# Side-chain changes in a nanobody against RecO

The target is the DNA repair protein RecO from Alphaproteobacteria: MPEWVADAVIISAKPHGEGSAVVIVLTAENGRHAGLVRGGSSSKMRGILQPGNRVRVSWRARLIDQLGQMQIELINAIPALMLDDALRLAGIASACALLDGTLPEREAQHALYDGTNALFDLMCLDDPDHRWIEGYIRWELGLLNAAGYQLDLTRCAASGAREKLAYVSPKSGCAIALDQAGEYVQRMLTLPVFLGGITNVASDHVSGLNLTGHFLEKRVFAAHNQDLPIQRRRLADMVLSRYNQSAHIE

The starting nanobody is: AVQLQASGGGFVQPGGSLRLSCAASGFDFNMWDMGWFRQAPGKEREFVSAIAEIWGSTYYADSVKGRFTISRDNSKNTVYLQMNSLRAEDTATYYCAAIPWVLDWLSRQELYKYWGQGTQVTVSS

Computed backbone of the complex, before any changes:
Amino acid sequence: MPEWVADAVIISAKPHGEGSAVVIVLTAENGRHAGLVRGGSSSKMRGILQPGNRVRVSWRARLIDQLGQMQIELINAIPALMLDDALRLAGIASACALLDGTLPEREAQHALYDGTNALFDLMCLDDPDHRWIEGYIRWELGLLNAAGYQLDLTRCAASGAREKLAYVSPKSGCAIALDQAGEYVQRMLTLPVFLGGITNVASDHVSGLNLTGHFLEKRVFAAHNQDLPIQRRRLADMVLSRYNQSAHIE
Amino acid sequence: AVQLQASGGGFVQPGGSLRLSCAASGFDFNMWDMGWFRQAPGKEREFVSAIAEIWGSTYYADSVKGRFTISRDNSKNTVYLQMNSLRAEDTATYYCAAIPWVLDWLSRQELYKYWGQGTQVTVSS
Repeated sequence: MPEWVADAVIISAKPHGEGSAVVIVLTAENGRHAGLVRGGSSSKMRGILQPGNRVRVSWRARLIDQLGQMQIELINAIPALMLDDALRLAGIASACALLDGTLPEREAQHALYDGTNALFDLMCLDDPDHRWIEGYIRWELGLLNAAGYQLDLTRCAASGAREKLAYVSPKSGCAIALDQAGEYVQRMLTLPVFLGGITNVASDHVSGLNLTGHFLEKRVFAAHNQDLPIQRRRLADMVLSRYNQSAHIE
Repeated sequence: AVQLQASGGGFVQPGGSLRLSCAASGFDFNMWDMGWFRQAPGKEREFVSAIAEIWGSTYYADSVKGRFTISRDNSKNTVYLQMNSLRAEDTATYYCAAIPWVLDWLSRQELYKYWGQGTQVTVSS
């Protein structure tokens, strides 16, 4: 009888049948893994099954390729720690939607499991400047790498320079030095300062989400004729709105 | 199981050089940032150097800048610390460690998840 027990992050929970839910979790050893939670639609279980929560999961099935059943015990109610912070909640929702939309089923994901937990821990810290968004953007770079689309942000593709990097080619994902963009500067993505760039003519958070969002959309989701998840677009819109409000007040 | 095996320590005279190695197994080395820390007897463990995978950036404590060089070879799952111009105050147990790439605070030892057993470096005339 195939079974496992692991700590996990809930990334999706949806009602199924009468009173049950189909839950998708992320685990280090068993990757993105679905299972049926009996009673999972109840008001008590919906709080436990909230995407972003850390849980302990016991999964069992008669045959390995079946959906199987999950018993779930709450470890940390991560979104509950930030209920007054719509931006952080949007970040959690975006991360969960991206994990669900990109990862193969049941393949080990040690790095992304640990990275996702590190990101959510960072988001729980007192952080009035929302620096967790830099960690979120780094997290998306890791997701791109896991999907086979590692960007090369350390060298100018044209000159080989390691300094004065200002842009990223939207075609190649390679850094471009300030003096090498030429007539294509208007088509380039901005390399944020926290990723090694030299100039920020817009918010680094906006630039970073535009950078990773472009490659997620054009390389990962477009390959499956899918759009970037609405949760990811919402996060980017909220970050842009905060920047625009701050710029007008000045 | 995750293992970080540090090696390359030894006895060396002041002004000498050593190269430390840290071989990693049991995790996706390419998606982790790597650091070196050291602890002298009676002192707290302190940051020495770190190397970020995704950005390729290197970081050094002020006390070792210009003397130490960190590097990594992803084909061998190994991180290196080249230590030149060694001084008596460099005497310590040197530990390699791994930190998730999402975290930007590479000098903060409490954020590192996996740790090696350490290798002893002794600098004495």

The site is mostly helical. It combines small target residues (A111, G115, A118, G142), larger hydrophobic ones (L112, L122, W139) and charged ones (D114, E134, R138), with loops contributing Q150, L153 and L195. All three of the nanobody's binding loops, CDR1 to CDR3, touch the target. Residues are numbered sequentially along each chain, not by an antibody scheme.

All structures and effects on binding described here are computed rather than measured. Each mutant is made from, and compared with, the best design so far, called the reference.

## 1. K113H

Computed binding goes down with K113H, in CDR3. The lysine forms a salt bridge with target D114, whereas the mutant cannot be placed reliably on the target. Histidine is shorter and mostly uncharged, so it probably makes a poor partner for the aspartate.

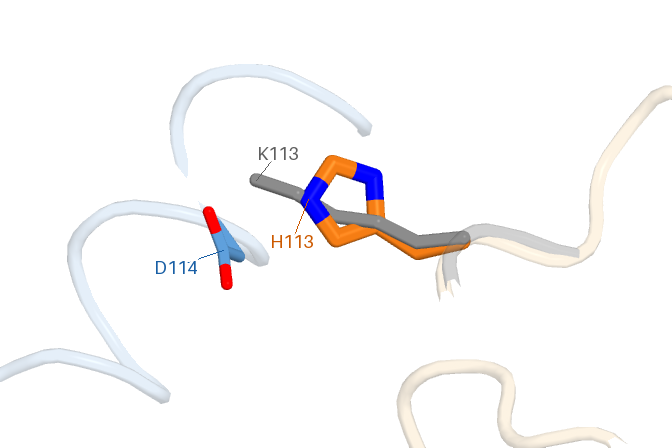
K113H overlaid on the reference pose beside target D114, with the old side chain gray, the new one orange and target residues blue. Only one of the repeated predictions is pictured each time, with dashes for its possible hydrogen bonds; some don't hold up in repeat predictions, and the text doesn't count them.

## 2. P100Q and W101N

Together, P100Q and W101N are predicted to be harmful. In CDR3, P100 rests on target A118, while W101 packs against target A111, L112, G115, R138, W139 and G142 and hydrogen-bonds to the R138 backbone. The mutant's pose is uncertain. Both changes trade a ring for a polar amide, which may cost hydrophobic packing, but their effects cannot be separated.

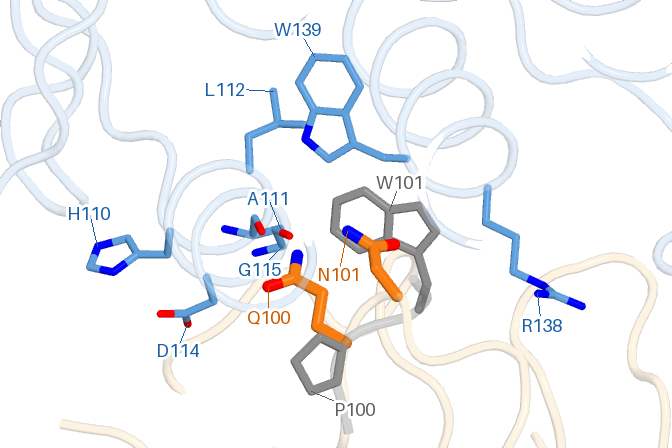
P100Q and W101N overlaid on the reference pose near target A111, G115, R138 and W139.

## 3. M31V and D104Q

Combining M31V with D104Q is predicted to be damaging. M31, in CDR1, touches target A111 and G142. D104, in CDR3, forms a salt bridge with target R138, although it also lies near the like charge of target E134. No dependable pose emerges, and either valine's shorter reach or the lost charge could be responsible.

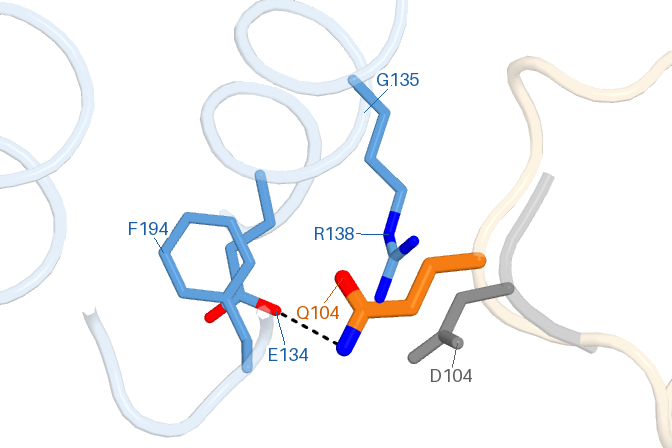
D104Q with target E134, G135, R138 and F194.

## 4. V102H

With V102H, computed binding goes down. This CDR3 valine fits against target G115, A118 and W139. The mutant's contacts are unresolved, but a larger, polar ring plausibly fits this nonpolar patch less well.

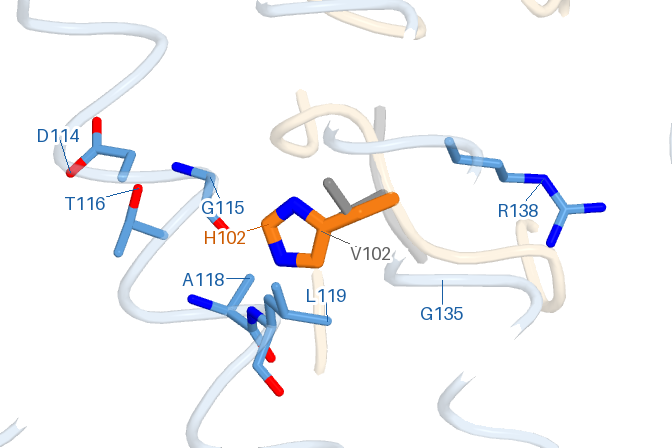
V102H overlaid on the reference pose near target G115, A118 and G135.

## 5. W101Y

W101Y is predicted to be harmful, even though it keeps an aromatic ring. The model gives no reliable placement for the mutant. Tyrosine probably cannot cover the surface between target G115 and G142 as the broader indole does.

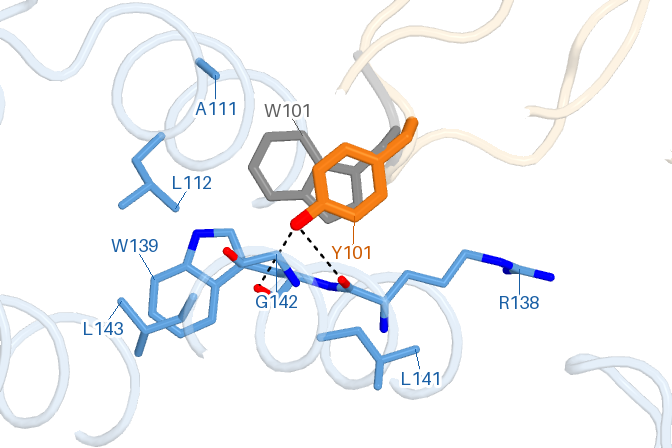
W101Y with target A111, L112, R138, W139 and G142.

## 6. I54P

The CDR2 change I54P is predicted to be damaging. The isoleucine only grazes target T154 and the mutant has no settled pose, so contacts do not explain the result. Proline may distort the loop by restricting its backbone.

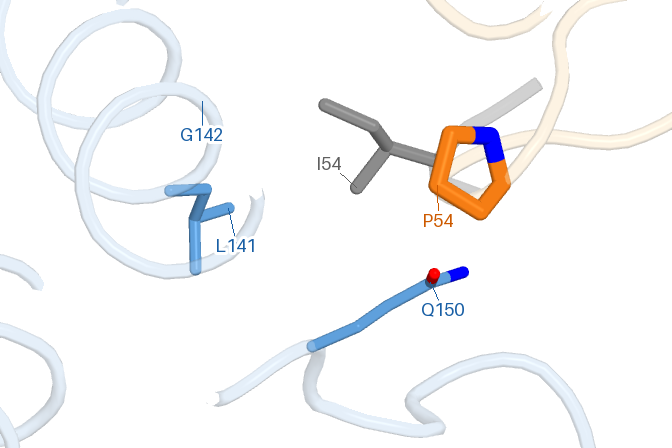
I54P with target L141, G142 and Q150.

## 7. M31L

Computed binding goes down with M31L, and the complex is poorly defined. Leucine is also hydrophobic, but its branched chain may not settle against target A111 and G142 as flexible methionine does.

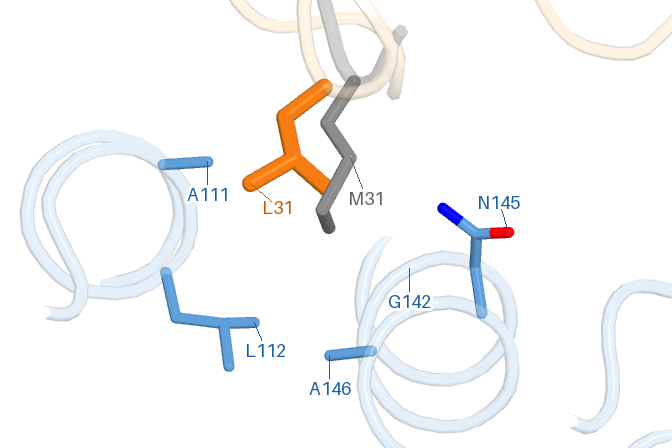
M31L overlaid on the reference pose near target A111, G142 and N145.

## 8. W101E

W101E is predicted to be damaging. Where glutamate would sit is uncertain, but the old pose would bring its charge among target A111, L112 and W139. Like asparagine and tyrosine, it also lacks the broad indole surface that this position seems to need.

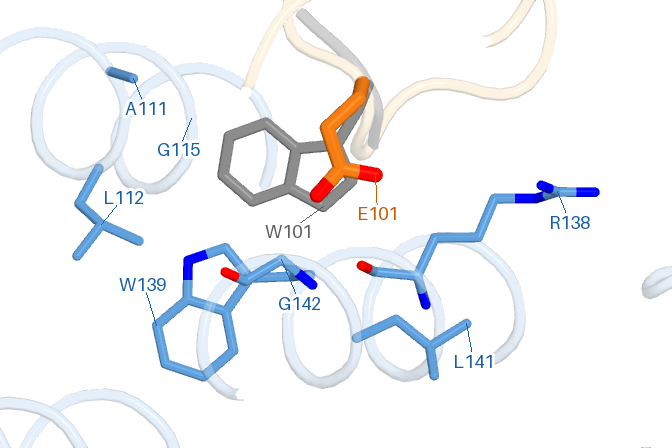
W101E with target A111, L112, R138 and W139.

## 9. M31E and K113H

The pair M31E and K113H is predicted to be harmful. It replaces both the methionine lying on target A111 and G142 and the lysine paired with target D114, and yields no trustworthy pose. Since K113H is unfavorable alone, the effect of M31E remains unknown. The starting design is still the reference.

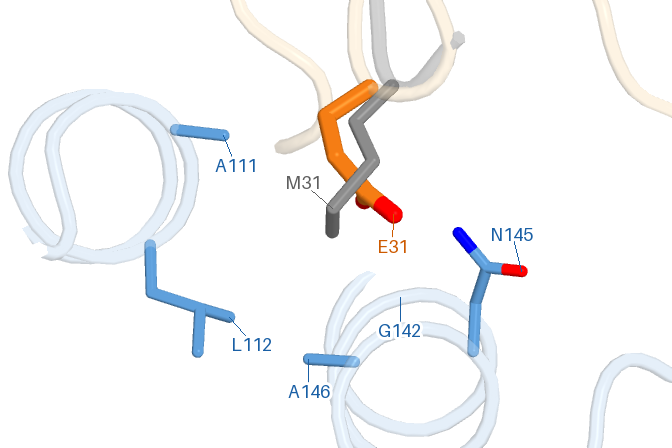
M31E overlaid on the reference pose near target A111, L112 and G142.

## 10. L103Y

Computed binding goes up with L103Y, in CDR3. Tyrosine keeps leucine's packing on target A118 and adds a hydrogen bond to that residue's backbone. This may outweigh the loss of contact between binder V102 and target G115. The mutant becomes the reference.

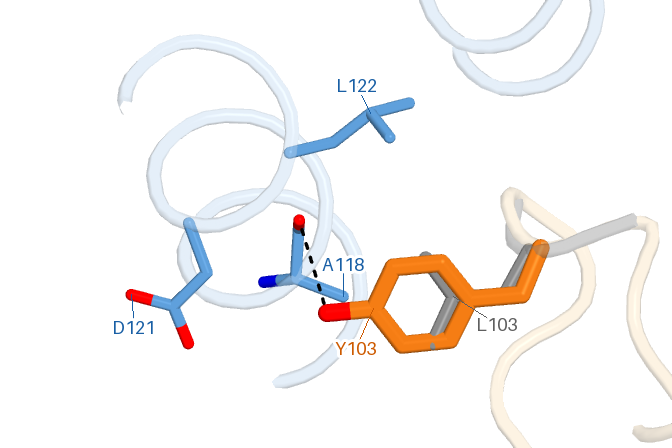
L103Y with target A118, D121 and L122.

## 11. W32Y

The CDR1 change W32Y is predicted to be highly advantageous. Tryptophan simply leans on target D114. Tyrosine packs against target A111 and D114, and hydrogen-bonds to D114 and to the backbone of target H110 and A111. A smaller ring tipped with a hydroxyl appears to suit these polar groups.

Elsewhere, binder M31, P100 and V102 gain contact with target N145, D114 and G115, respectively. Binder I54 loses contact with target L141, and binder Y103 loses its hydrogen bond to the target backbone. W32Y joins L103Y in the reference.

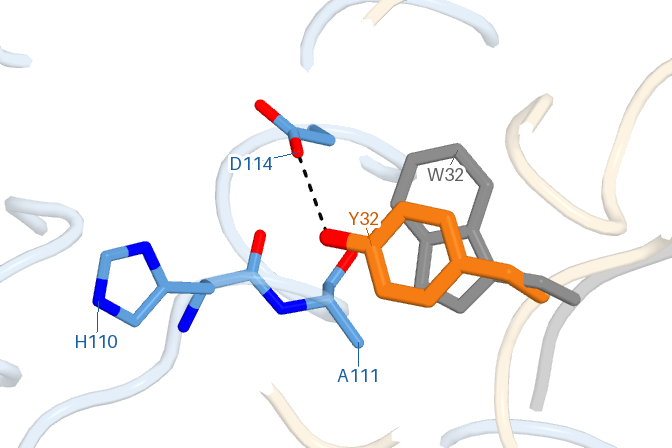
W32Y with target H110, A111 and D114.

## 12. W55N

W55N, in CDR2, is predicted to be helpful. In the reference, tryptophan lies against target loop residues L153 and L195. Asparagine still touches L153 and now hydrogen-bonds to the L195 backbone.

Hydrogen bonds also appear from the binder's N30 backbone to target N145 and from binder E53 to target Q150, while binder M31 reaches target L112. The smaller residue may let CDR1 and CDR2 settle closer. This change is carried forward.

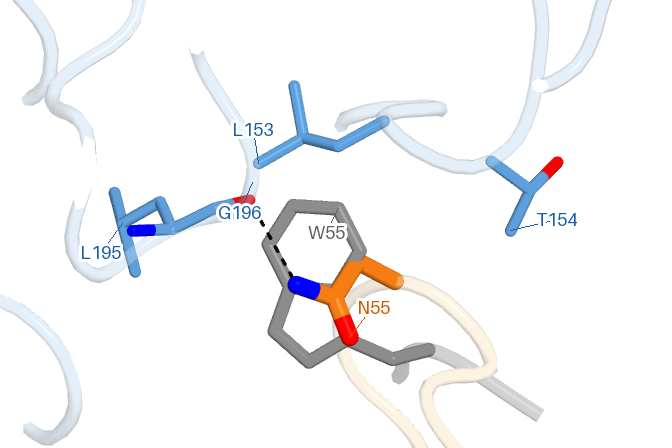
W55N with target L153, T154, L195 and G196.

## 13. Y32F

With Y32F, computed binding goes down. Phenylalanine preserves the packing on target A111 and D114 but cannot hydrogen-bond to D114. Other contacts shift in both directions: binder M31, for example, exchanges target N145 for A146. Because the two side chains differ only by a hydroxyl, the comparison suggests that this group contributes to tyrosine's advantage. Y32 stays.

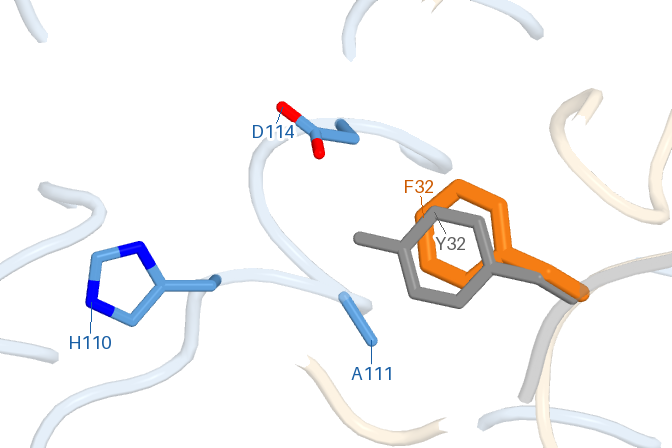
Y32F with target H110, A111 and D114.

## 14. P100F

P100F is predicted to be harmful. Proline sits against target D114 and A118, whereas phenylalanine lies on target A111 and G115. Binder N55 gains packing on target L195, but binder V102 loses target G115, so the large ring may be crowding its CDR3 neighbor. The reference keeps proline.

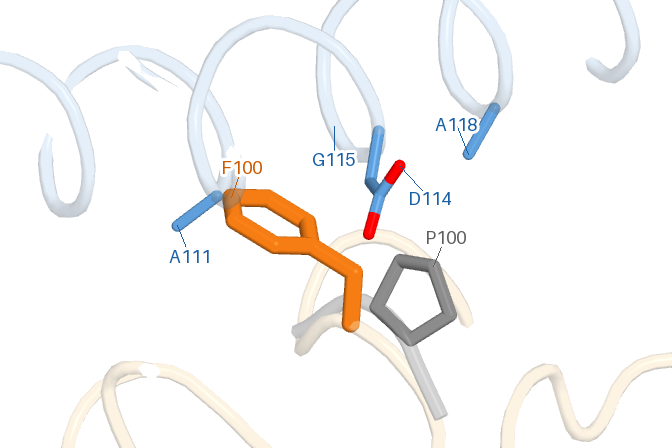
P100F with target A111, D114, G115 and A118.

## 15. G26S and W105D

When G26S in CDR1 accompanies W105D in CDR3, computed binding goes up. Neither position touches the target consistently in the reference or the mutant, and binder D104 loses its packing and salt bridge with target R138. The contacts therefore do not explain the gain, and neither change can be credited alone. Both enter the reference.

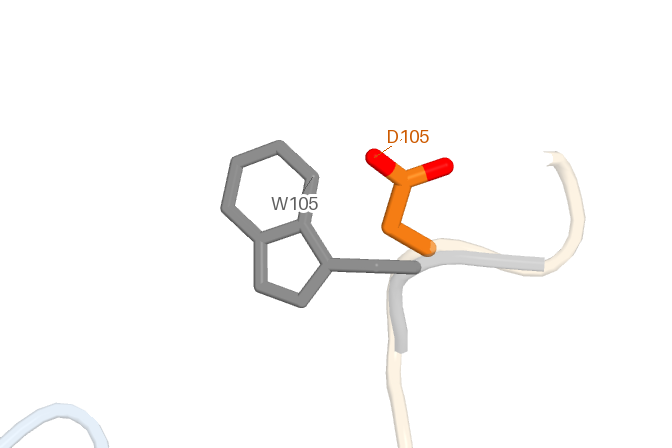
W105D, with no target residue near enough to be drawn.

## 16. V102K

V102K is predicted to be severely damaging. In the reference, valine nestles among target G115, A118, G135 and W139, while the mutant finds no convincing pose. Lysine's length and charge probably both conflict with this nonpolar patch. Together with V102H, the result points to a need for a compact hydrophobic residue.

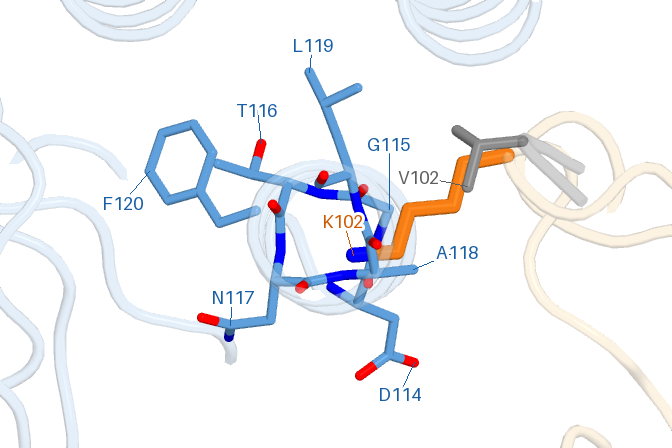
V102K overlaid on the reference pose near target G115, A118 and L119.

## 17. D28G and W101Y

Computed binding goes down when D28G is combined with W101Y. In CDR1, D28 touches target A111 and hydrogen-bonds to its backbone, and glycine keeps neither contact. Tyrosine at binder position 101 retains target R138 and G142 but gives up A111, L112, G115 and W139, and its hydrogen bond moves from the R138 backbone to that of G142. Binder N30 and M31 also lose target N145. These losses agree with the earlier W101Y result, although the share due to D28G is unknown. Neither change is kept.

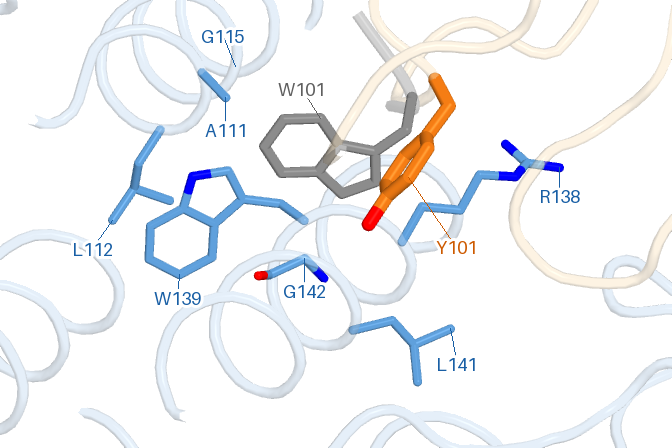
W101Y with target A111, L112, G115, R138, W139 and G142.

## The final design

The best design carries G26S, W32Y, W55N, L103Y and W105D. Its computed binding is far above that of the start, and its interface is predicted with confidence.

Its sequence is: AVQLQASGGGFVQPGGSLRLSCAASSFDFNMYDMGWFRQAPGKEREFVSAIAEINGSTYYADSVKGRFTISRDNSKNTVYLQMNSLRAEDTATYYCAAIPWVYDDLSRQELYKYWGQGTQVTVSS

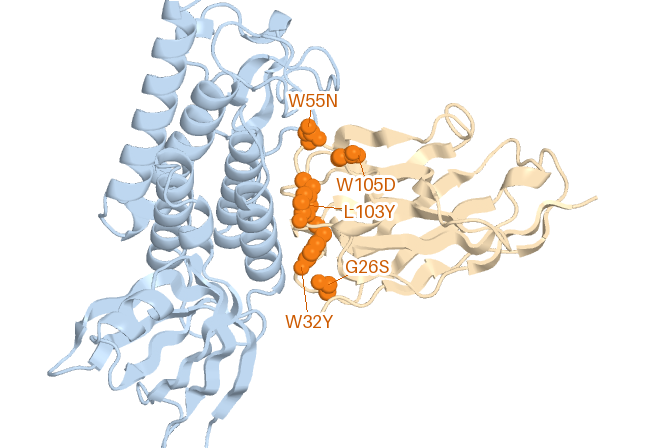
The final complex, with the target pale blue, the binder pale orange and side chains that differ from the start as orange spheres.

## What RecO wants from a binder

The predictions favor a hydrophobic CDR3 core fitted to the target's helices: compact proline at 100, a broad tryptophan at 101 and a small valine at 102. Beside this core, they favor flexible methionine at binder position 31 and tyrosine at 103, which in the final design lies on target A118 and L122.

Around the core, they favor well-placed polar groups. Target D114 takes a salt bridge from binder K113 and hydrogen bonds from binder Y32 and Y114, with tyrosine at 32 bringing the largest predicted gain. At binder position 55, an asparagine that reaches the backbone of target L195 is preferred to tryptophan.

On the binder, the predictions argue against replacing W101, putting a large polar or charged residue at 102, or introducing phenylalanine at 100, leucine at 31 or proline at 54. They also disfavor giving up the hydroxyl at 32 or the positive charge at 113.